User: The target is a bacterial 2-iminobutanoate/2-iminopropanoate deaminase.

Target sequence: MVGWNNEVTFESDDFVDQVRRALQNIVTLLAEAGGRPEHLVRLVWYVTDREEYLRSQEALGRAYREVIGRHYPAMSVVEVKGLVEPGAKVEIEATAVIPDGDERPGREHRRGRREGGK

Starting binder sequence: MIIITIRLRVSKDGVTAAIRPYNEKKSLAEAERLAARMRRRFPNLGVEAYDANSEEPERLIPPLSPDAGYLVLSKGSLDDLKAALALFRKN

Folding the sequences together gives this model.
Amino acid sequence: MVGWNNEVTFESDDFVDQVRRALQNIVTLLAEAGGRPEHLVRLVWYVTDREEYLRSQEALGRAYREVIGRHYPAMSVVEVKGLVEPGAKVEIEATAVIPDGDERPGREHRRGRREGGK
Amino acid sequence: MIIITIRLRVSKDGVTAAIRPYNEKKSLAEAERLAARMRRRFPNLGVEAYDANSEEPERLIPPLSPDAGYLVLSKGSLDDLKAALALFRKN
Repeated sequence: MVGWNNEVTFESDDFVDQVRRALQNIVTLLAEAGGRPEHLVRLVWYVTDREEYLRSQEALGRAYREVIGRHYPAMSVVEVKGLVEPGAKVEIEATAVIPDGDERPGREHRRGRREGGK
Repeated sequence: MIIITIRLRVSKDGVTAAIRPYNEKKSLAEAERLAARMRRRFPNLGVEAYDANSEEPERLIPPLSPDAGYLVLSKGSLDDLKAALALFRKN
């Protein structure tokens, strides 16, 4: 466990930090596909400790708003006996729908207010 | 229209993922050609193309086209997954 303590700085054990990281990764991957958080239509949370989830709701709400914003798709939270990855307290599955013409603008041309034309 | 499901498992050895991007405008044949390009560009990425009308159930939204295909991205680094999704977005 000594070597593990030296790795605490990358947030491996904290429940809220695991949620924040999962949400950040989802938003990052969604953006690469042209999506934004408002395109999320469903989240499923798989947690290993229902009581920890319930006690953490205020901190989870802050993390969620920082990463996702004020968009609340349909959500389910399911307690599971465990997750495959050792030390994992949560996994989040996200589904998004991105209509044609509603894609996130390309990042390379974000000079000024409007991107290039057509 | 793009429909995407993202589920990530982060481990000490990398990211194991079940990312299923679906573009309604792409056939299974087009999905397989894109998967082949991804495998060449990202040799550590798990990429397969599937018939969206297979007997395996859709989780949330059924396929909108009788000849639709979708991709499953299953492993690789987060950087490779990002680059693969950028390629998917372009074609």

Model: All structures and binding outcomes here come from computational prediction, not measurement.

User: The first trial makes the binder mutations T5N and E30D. What happens?

Model: The predicted effect is neutral, so the starting binder remains the working design. In the first strand, Thr5 lies against target Glu93 and hydrogen-bonds to target Thr95. Asn5, also small and polar, hydrogen-bonds to both. Position 30, in the first helix, has no steady target contact either way. Binder Arg7 loses touch with target Tyr46 at no apparent cost.

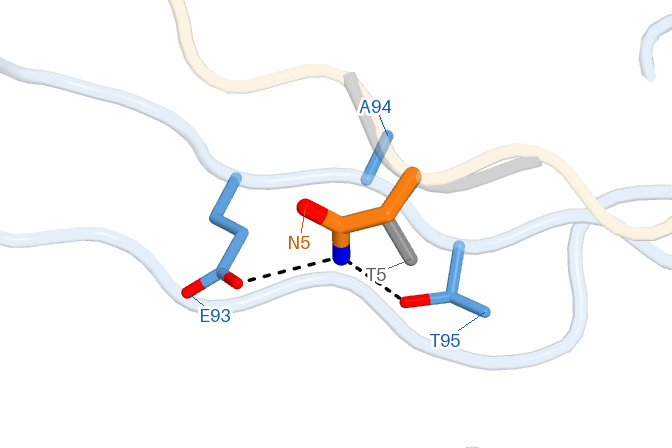
T5N beside target Glu93, Ala94 and Thr95, with the old side chain gray, the new one orange and target residues blue. Dashes in these pictures mark polar contacts in a single prediction; the discussion ignores those that don't recur across predictions.

User: What about L60R with K82N?

Model: That comes out far behind in the prediction. Leu60, in a loop, rests on target Thr95, and Lys82, in the second helix, lies along target Thr28 and Glu32. Added charge at 60 or shorter reach at 82 could be responsible, but the variant has no reliable pose to show which.

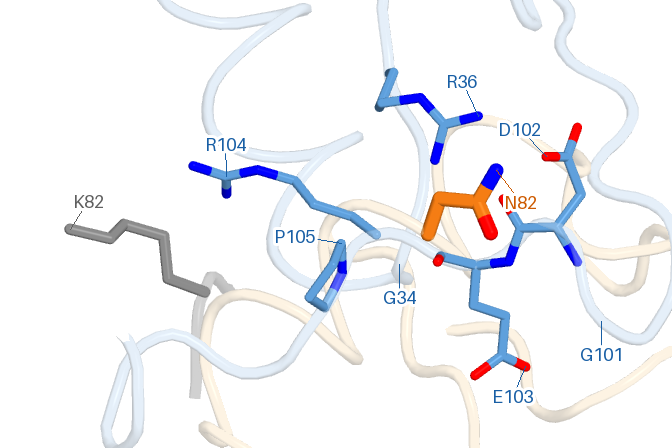
K82N laid onto the earlier pose, with target Gly34, Arg36 and Glu103.

User: And R9L with R89E?

Model: This is expected to be a much weaker binder. Arg9 forms a salt bridge with target Glu91, and Arg89 forms one with target Glu103. Leu9 still touches target Glu85 and Glu91 but cannot pair with a charge, while Glu89 only grazes target Ala33. Removing positive charge from these acidic patches probably hurts, though the mutations' shares are unknown.

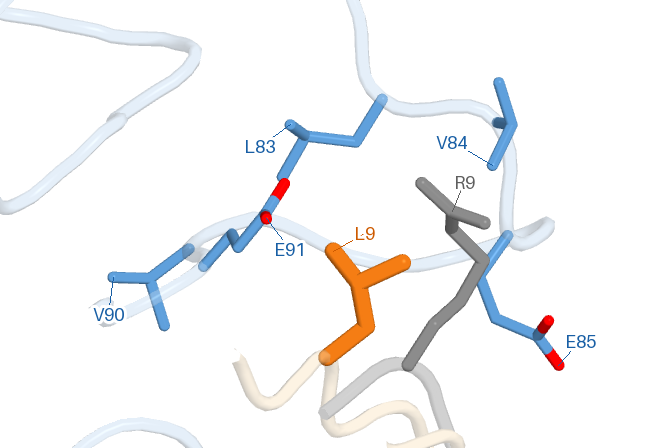
R9L with target Val84, Glu85 and Glu91.

User: How do the loop mutations R59D and L60A fare?

Model: They rank about level with the working design, which stays. Ala60 gives up the contact with target Thr95, and Asp59, replacing an arginine with no steady contact, sits near the like charge of target Glu93. Both look unfavorable, so this loop seems to contribute little.

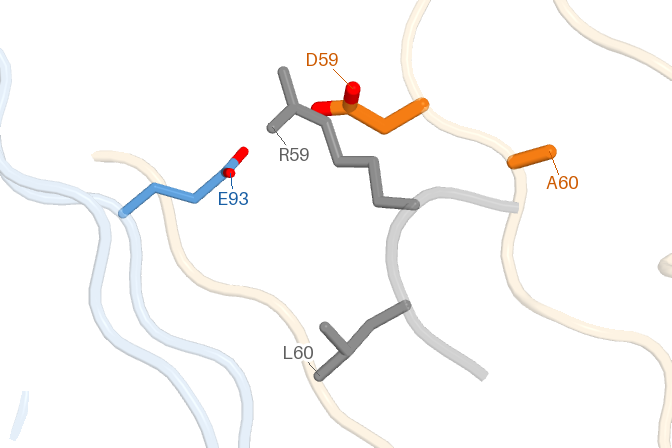
L60A and R59D near target Glu93, with the old binder laid onto the new pose.

User: What do M1G and T16S do?

Model: The variant ranks worse. Met1 packs against target Val97 and makes a backbone hydrogen bond to target Asp100; Gly1 keeps neither. Position 16, in the second strand, stays off the target. Binder Arg7 also loses its salt bridge to target Glu91, and binder Asp13 nears the like charge of target Glu85. A flexible glycine may loosen the first strand.

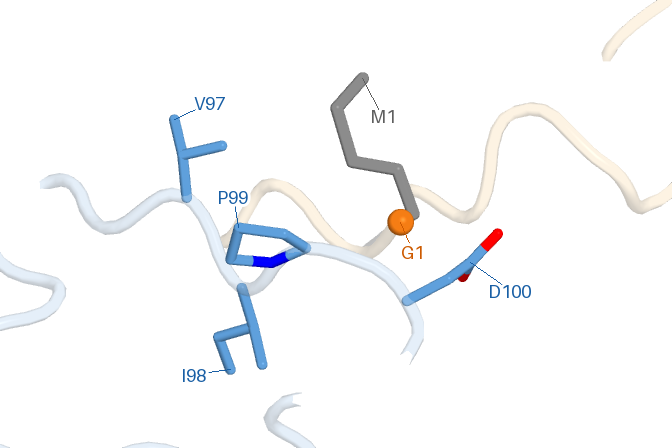
M1G with target Val97, Ile98 and Asp100.

User: What does the model make of T5V with I19N?

Model: The predicted effect is strongly negative, and the pose becomes uncertain. Valine lacks the hydroxyl of Thr5, which bonds to target Thr95. Asparagine puts a polar group where Ile19, in the second strand, meets hydrophobic target Leu29. Either mismatch could account for it.

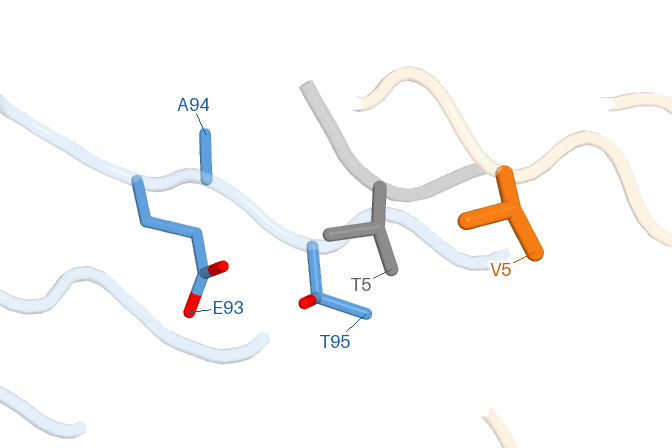
T5V laid onto the earlier pose, with target Glu93, Ala94 and Thr95.

User: Suppose we take R59H and K82Y.

Model: They rank far worse. Position 59 has no steady target contact before or after. Tyr82 keeps target Thr28 but trades Glu32 for Leu29, and binder Ile6 loses target Leu30. I suspect position 82, since a long, positive lysine suits a neighboring glutamate better than a bulky ring does.

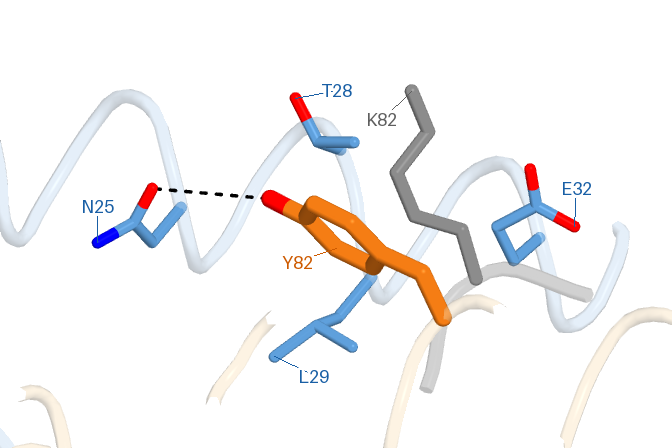
K82Y with target Thr28, Leu29 and Glu32.

User: How about K25T and L78H?

Model: The pair falls far behind in the prediction, without a dependable pose. Lys25, in a loop, forms a salt bridge to target Asp100 that threonine cannot make. Leu78, in the second helix, covers target Leu29, which a polar histidine may do poorly. Their effects cannot be separated.

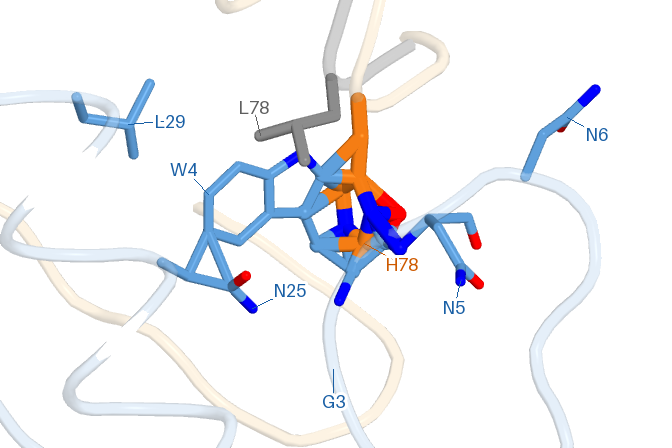
L78H with target Trp4, Asn25 and Leu29.

User: What comes of V10N with K82F?

Model: A much weaker binder is expected. Val10, in the loop after the first strand, only brushes target Asn25 and Glu85. Asn10 hydrogen-bonds to target Glu11, and Phe82 still meets target Thr28 and Glu32, though without a charge. The pose shifts, and binder Ile6 and Leu60 leave target Leu30 and Thr95. The new hydrogen bond apparently does not compensate.

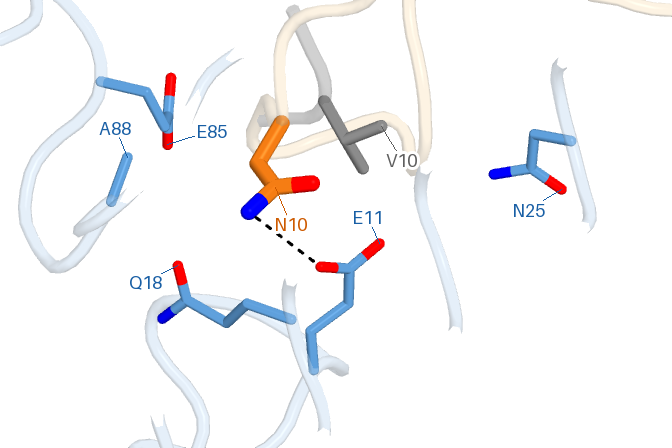
V10N with target Glu11, Asn25 and Glu85.

User: And I2V with L8K, both in the first strand?

Model: The predicted effect is large and negative. Val2 retains the packing and backbone hydrogen bond of Ile2 with target Ile98. Lys8 keeps target Asn25 but leaves Leu29 for Trp4, and the pose moves. Putting a charge into hydrophobic packing is the likelier cause.

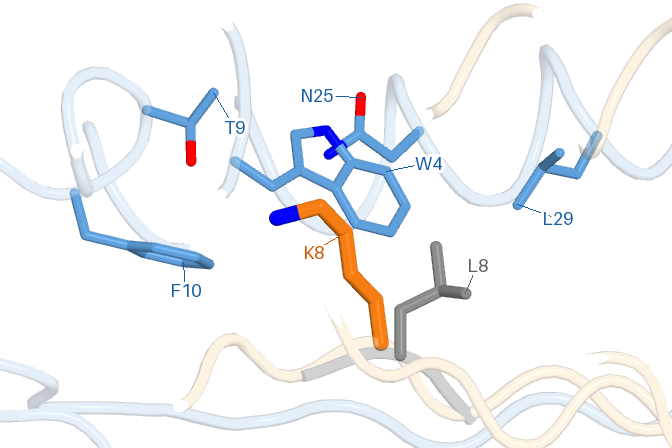
L8K with target Trp4, Asn25 and Leu29.

User: Where do I19T and K25Y land?

Model: Far behind in the prediction, with no trustworthy pose. Threonine offers target Leu29 less hydrophobic surface than Ile19 does, and tyrosine cannot replace the salt bridge from Lys25 to target Asp100. Both positions have featured in earlier losses, but never alone.

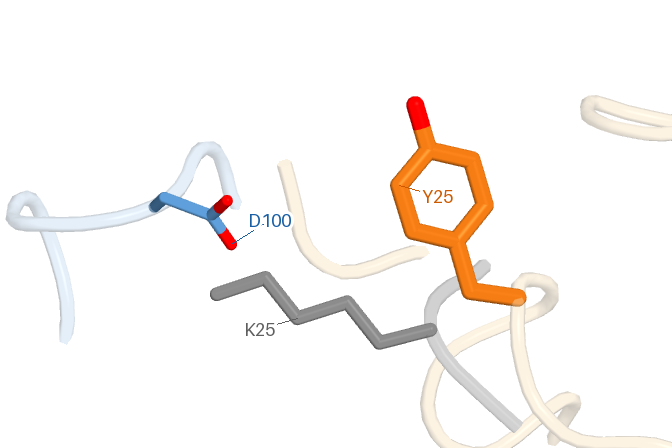
K25Y laid onto the earlier pose, with target Asp100.

User: What about I2F with L85K?

Model: This ranks much worse and yields no convincing pose. Ile2 sits against target Ile98, where a phenyl ring may be too bulky. Leu85, in the second helix, packs against target Leu29 and Glu32. Lysine might pair with that glutamate but would probably cover the leucine poorly.

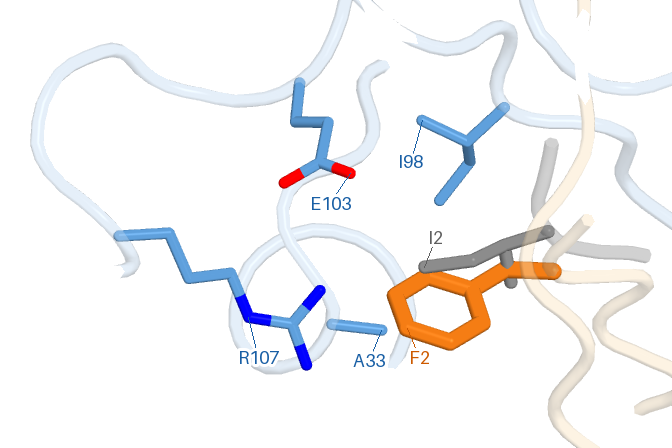
I2F with target Ala33, Ile98 and Glu103.

User: How do V10L and K90R do?

Model: They come out ahead in the prediction, and both enter the working design. Where Val10 hardly touches the target, the longer Leu10 lies against Gln18, Arg21 and Ala22 on the target's helix. Position 90, in the binder's second helix, has no steady contact either way. The added packing is a plausible explanation, though it is not isolated.

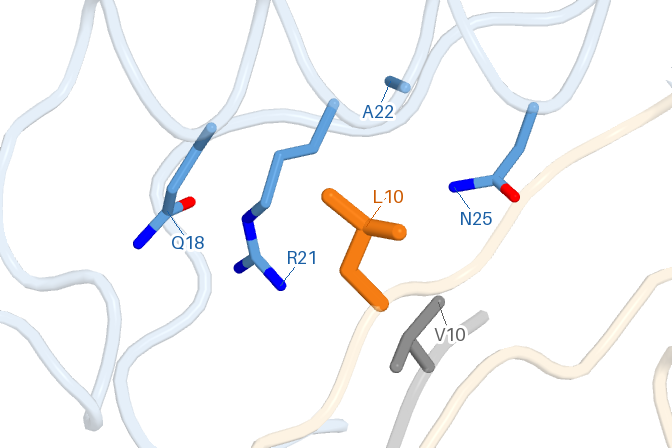
V10L with target Gln18, Arg21 and Ala22.

User: On that design, what do R9V and L78Y give?

Model: A far weaker binder is predicted. Val9 still touches target Glu85 and Glu91 but loses the salt bridge to the latter. Tyr78 keeps target Leu29 and adds hydrogen bonds to target Asn25, including its backbone. As with R9L, losing the arginine accompanies a large drop, although the tyrosine's bulk may contribute.

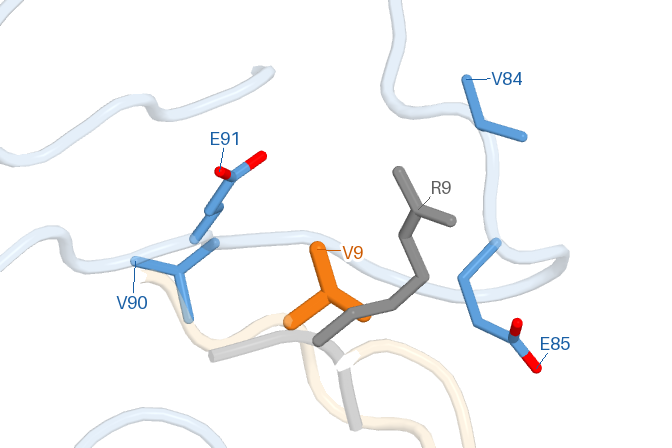
R9V with target Val84, Glu85 and Glu91.

User: And I4V with L60V?

Model: The predicted effect is negative. Val4, in the first strand, keeps the backbone hydrogen bond to target Ala96 but no longer packs against it. Val60 loses target Arg42 and only skims Thr95. Since alanine was tolerated at 60 earlier, the shorter side chain at 4 is the more likely cause.

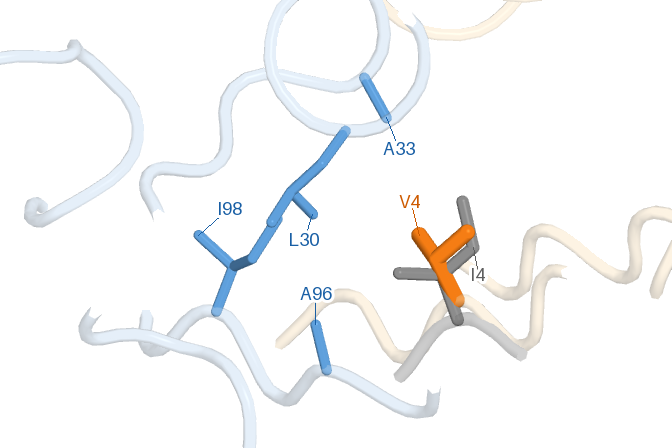
I4V with target Leu30, Ala96 and Ile98.

User: What happens with L10V and G46S?

Model: The ranking is essentially unchanged, so the working design keeps Leu10 and Gly46. Val10 loses target Gln18 but now holds Arg21 and Ala22. Position 46, in the third strand, stays off the target. This weakens the case that leucine alone produced the earlier gain, and the contacts leave that unresolved.

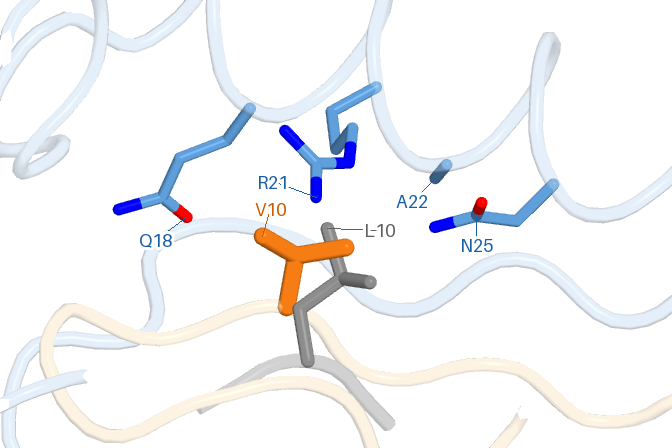
L10V with target Gln18, Arg21 and Ala22.

User: What about L78A with K82R?

Model: They rank far worse, and no reliable pose emerges. Alanine removes most of the side chain with which Leu78 covers target Leu29. Arginine preserves the charge of Lys82 near target Glu32 but has a broader tip. Lost packing is a reasonable guess, yet charge alone may not suffice at 82.

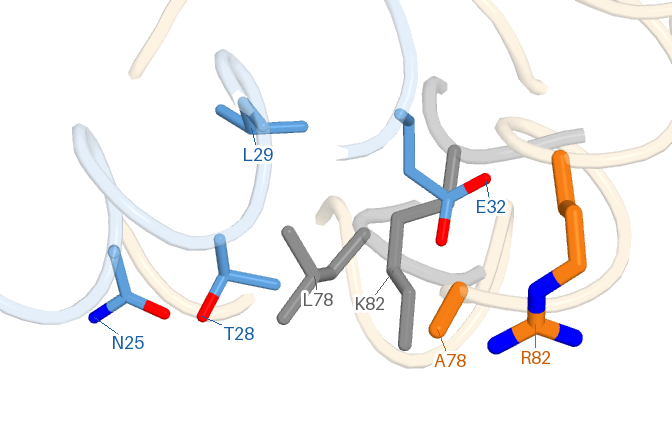
K82R and L78A laid onto the earlier pose, with target Thr28, Leu29 and Glu32.

User: How do V15D and E30D fare?

Model: The variant is expected to be a stronger binder and becomes the working design. Val15, in a loop, scarcely reaches target Asn25, whereas Asp15 hydrogen-bonds to it and forms a salt bridge with target Arg21. Binder Ser11 gains hydrogen bonds to target Arg21 and Glu85, while binder Arg9 leaves Glu85. Asp30 makes no steady contact and also appeared in the neutral first trial, so Asp15 probably drives the gain.

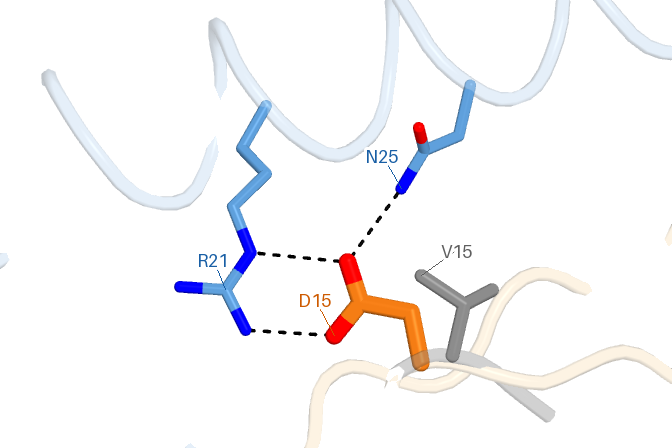
V15D with target Arg21 and Asn25.

User: And L8P with I61L?

Model: The predicted effect is sharply negative, with no credible pose. Leu8 now packs against target Ala22, Asn25 and Ile26 and shares a backbone hydrogen bond with target Ile92. Proline lacks a backbone NH and distorts strands, so it probably disrupts this pairing. Ile61, in a loop, has no steady target contact to lose.

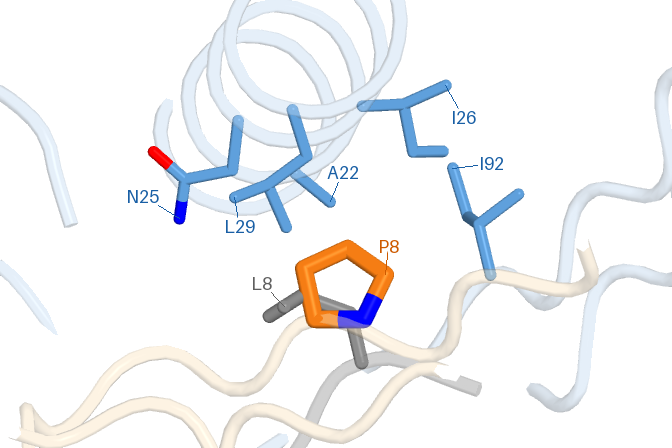
L8P laid out with target Ala22, Ile26 and Ile92.

User: Which design is best overall?

Model: The one carrying V10L, V15D, E30D and K90R. It ranks far better than the start, and its interface is predicted with confidence.

Final binder sequence: MIIITIRLRLSKDGDTAAIRPYNEKKSLADAERLAARMRRRFPNLGVEAYDANSEEPERLIPPLSPDAGYLVLSKGSLDDLKAALALFRRN

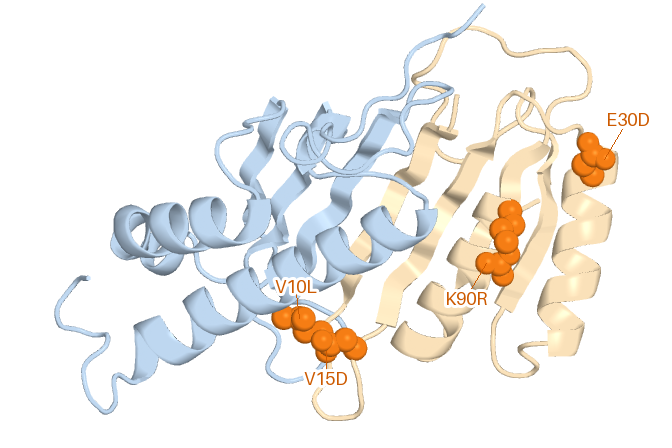
The final complex, with the target pale blue, the binder pale orange and side chains that differ from the start as orange spheres.

User: What does this target want from a binder?

Model: The predictions favor a strand that pairs with the target's own, with binder Ile2, Ile4, Ile6 and Leu8 making backbone hydrogen bonds to target Ile98, Ala96, Ala94 and Ile92. Those positions suit aliphatic side chains, with Met1 packing at the end. Binder Ile19, Leu78 and Leu85 add hydrophobic packing along the target's helix, around Asn25 and Leu29, and leucine or valine serves at 10.

Around that core, they favor matched polar chemistry: threonine or asparagine at 5, Arg7 and Arg9 facing target Glu91, Lys25 facing target Asp100, Lys82 beside target Glu32, and Asp15 facing target Arg21 and Asn25. Binder Arg89 is worth keeping too, although its salt bridge is absent from the final model.

The predictions disfavor charge or proline at 8, smaller or more polar residues in the hydrophobic core, replacing Lys82 and removing positive charges near the target's acidic residues. Because the mutations come in pairs, each preference is an inference.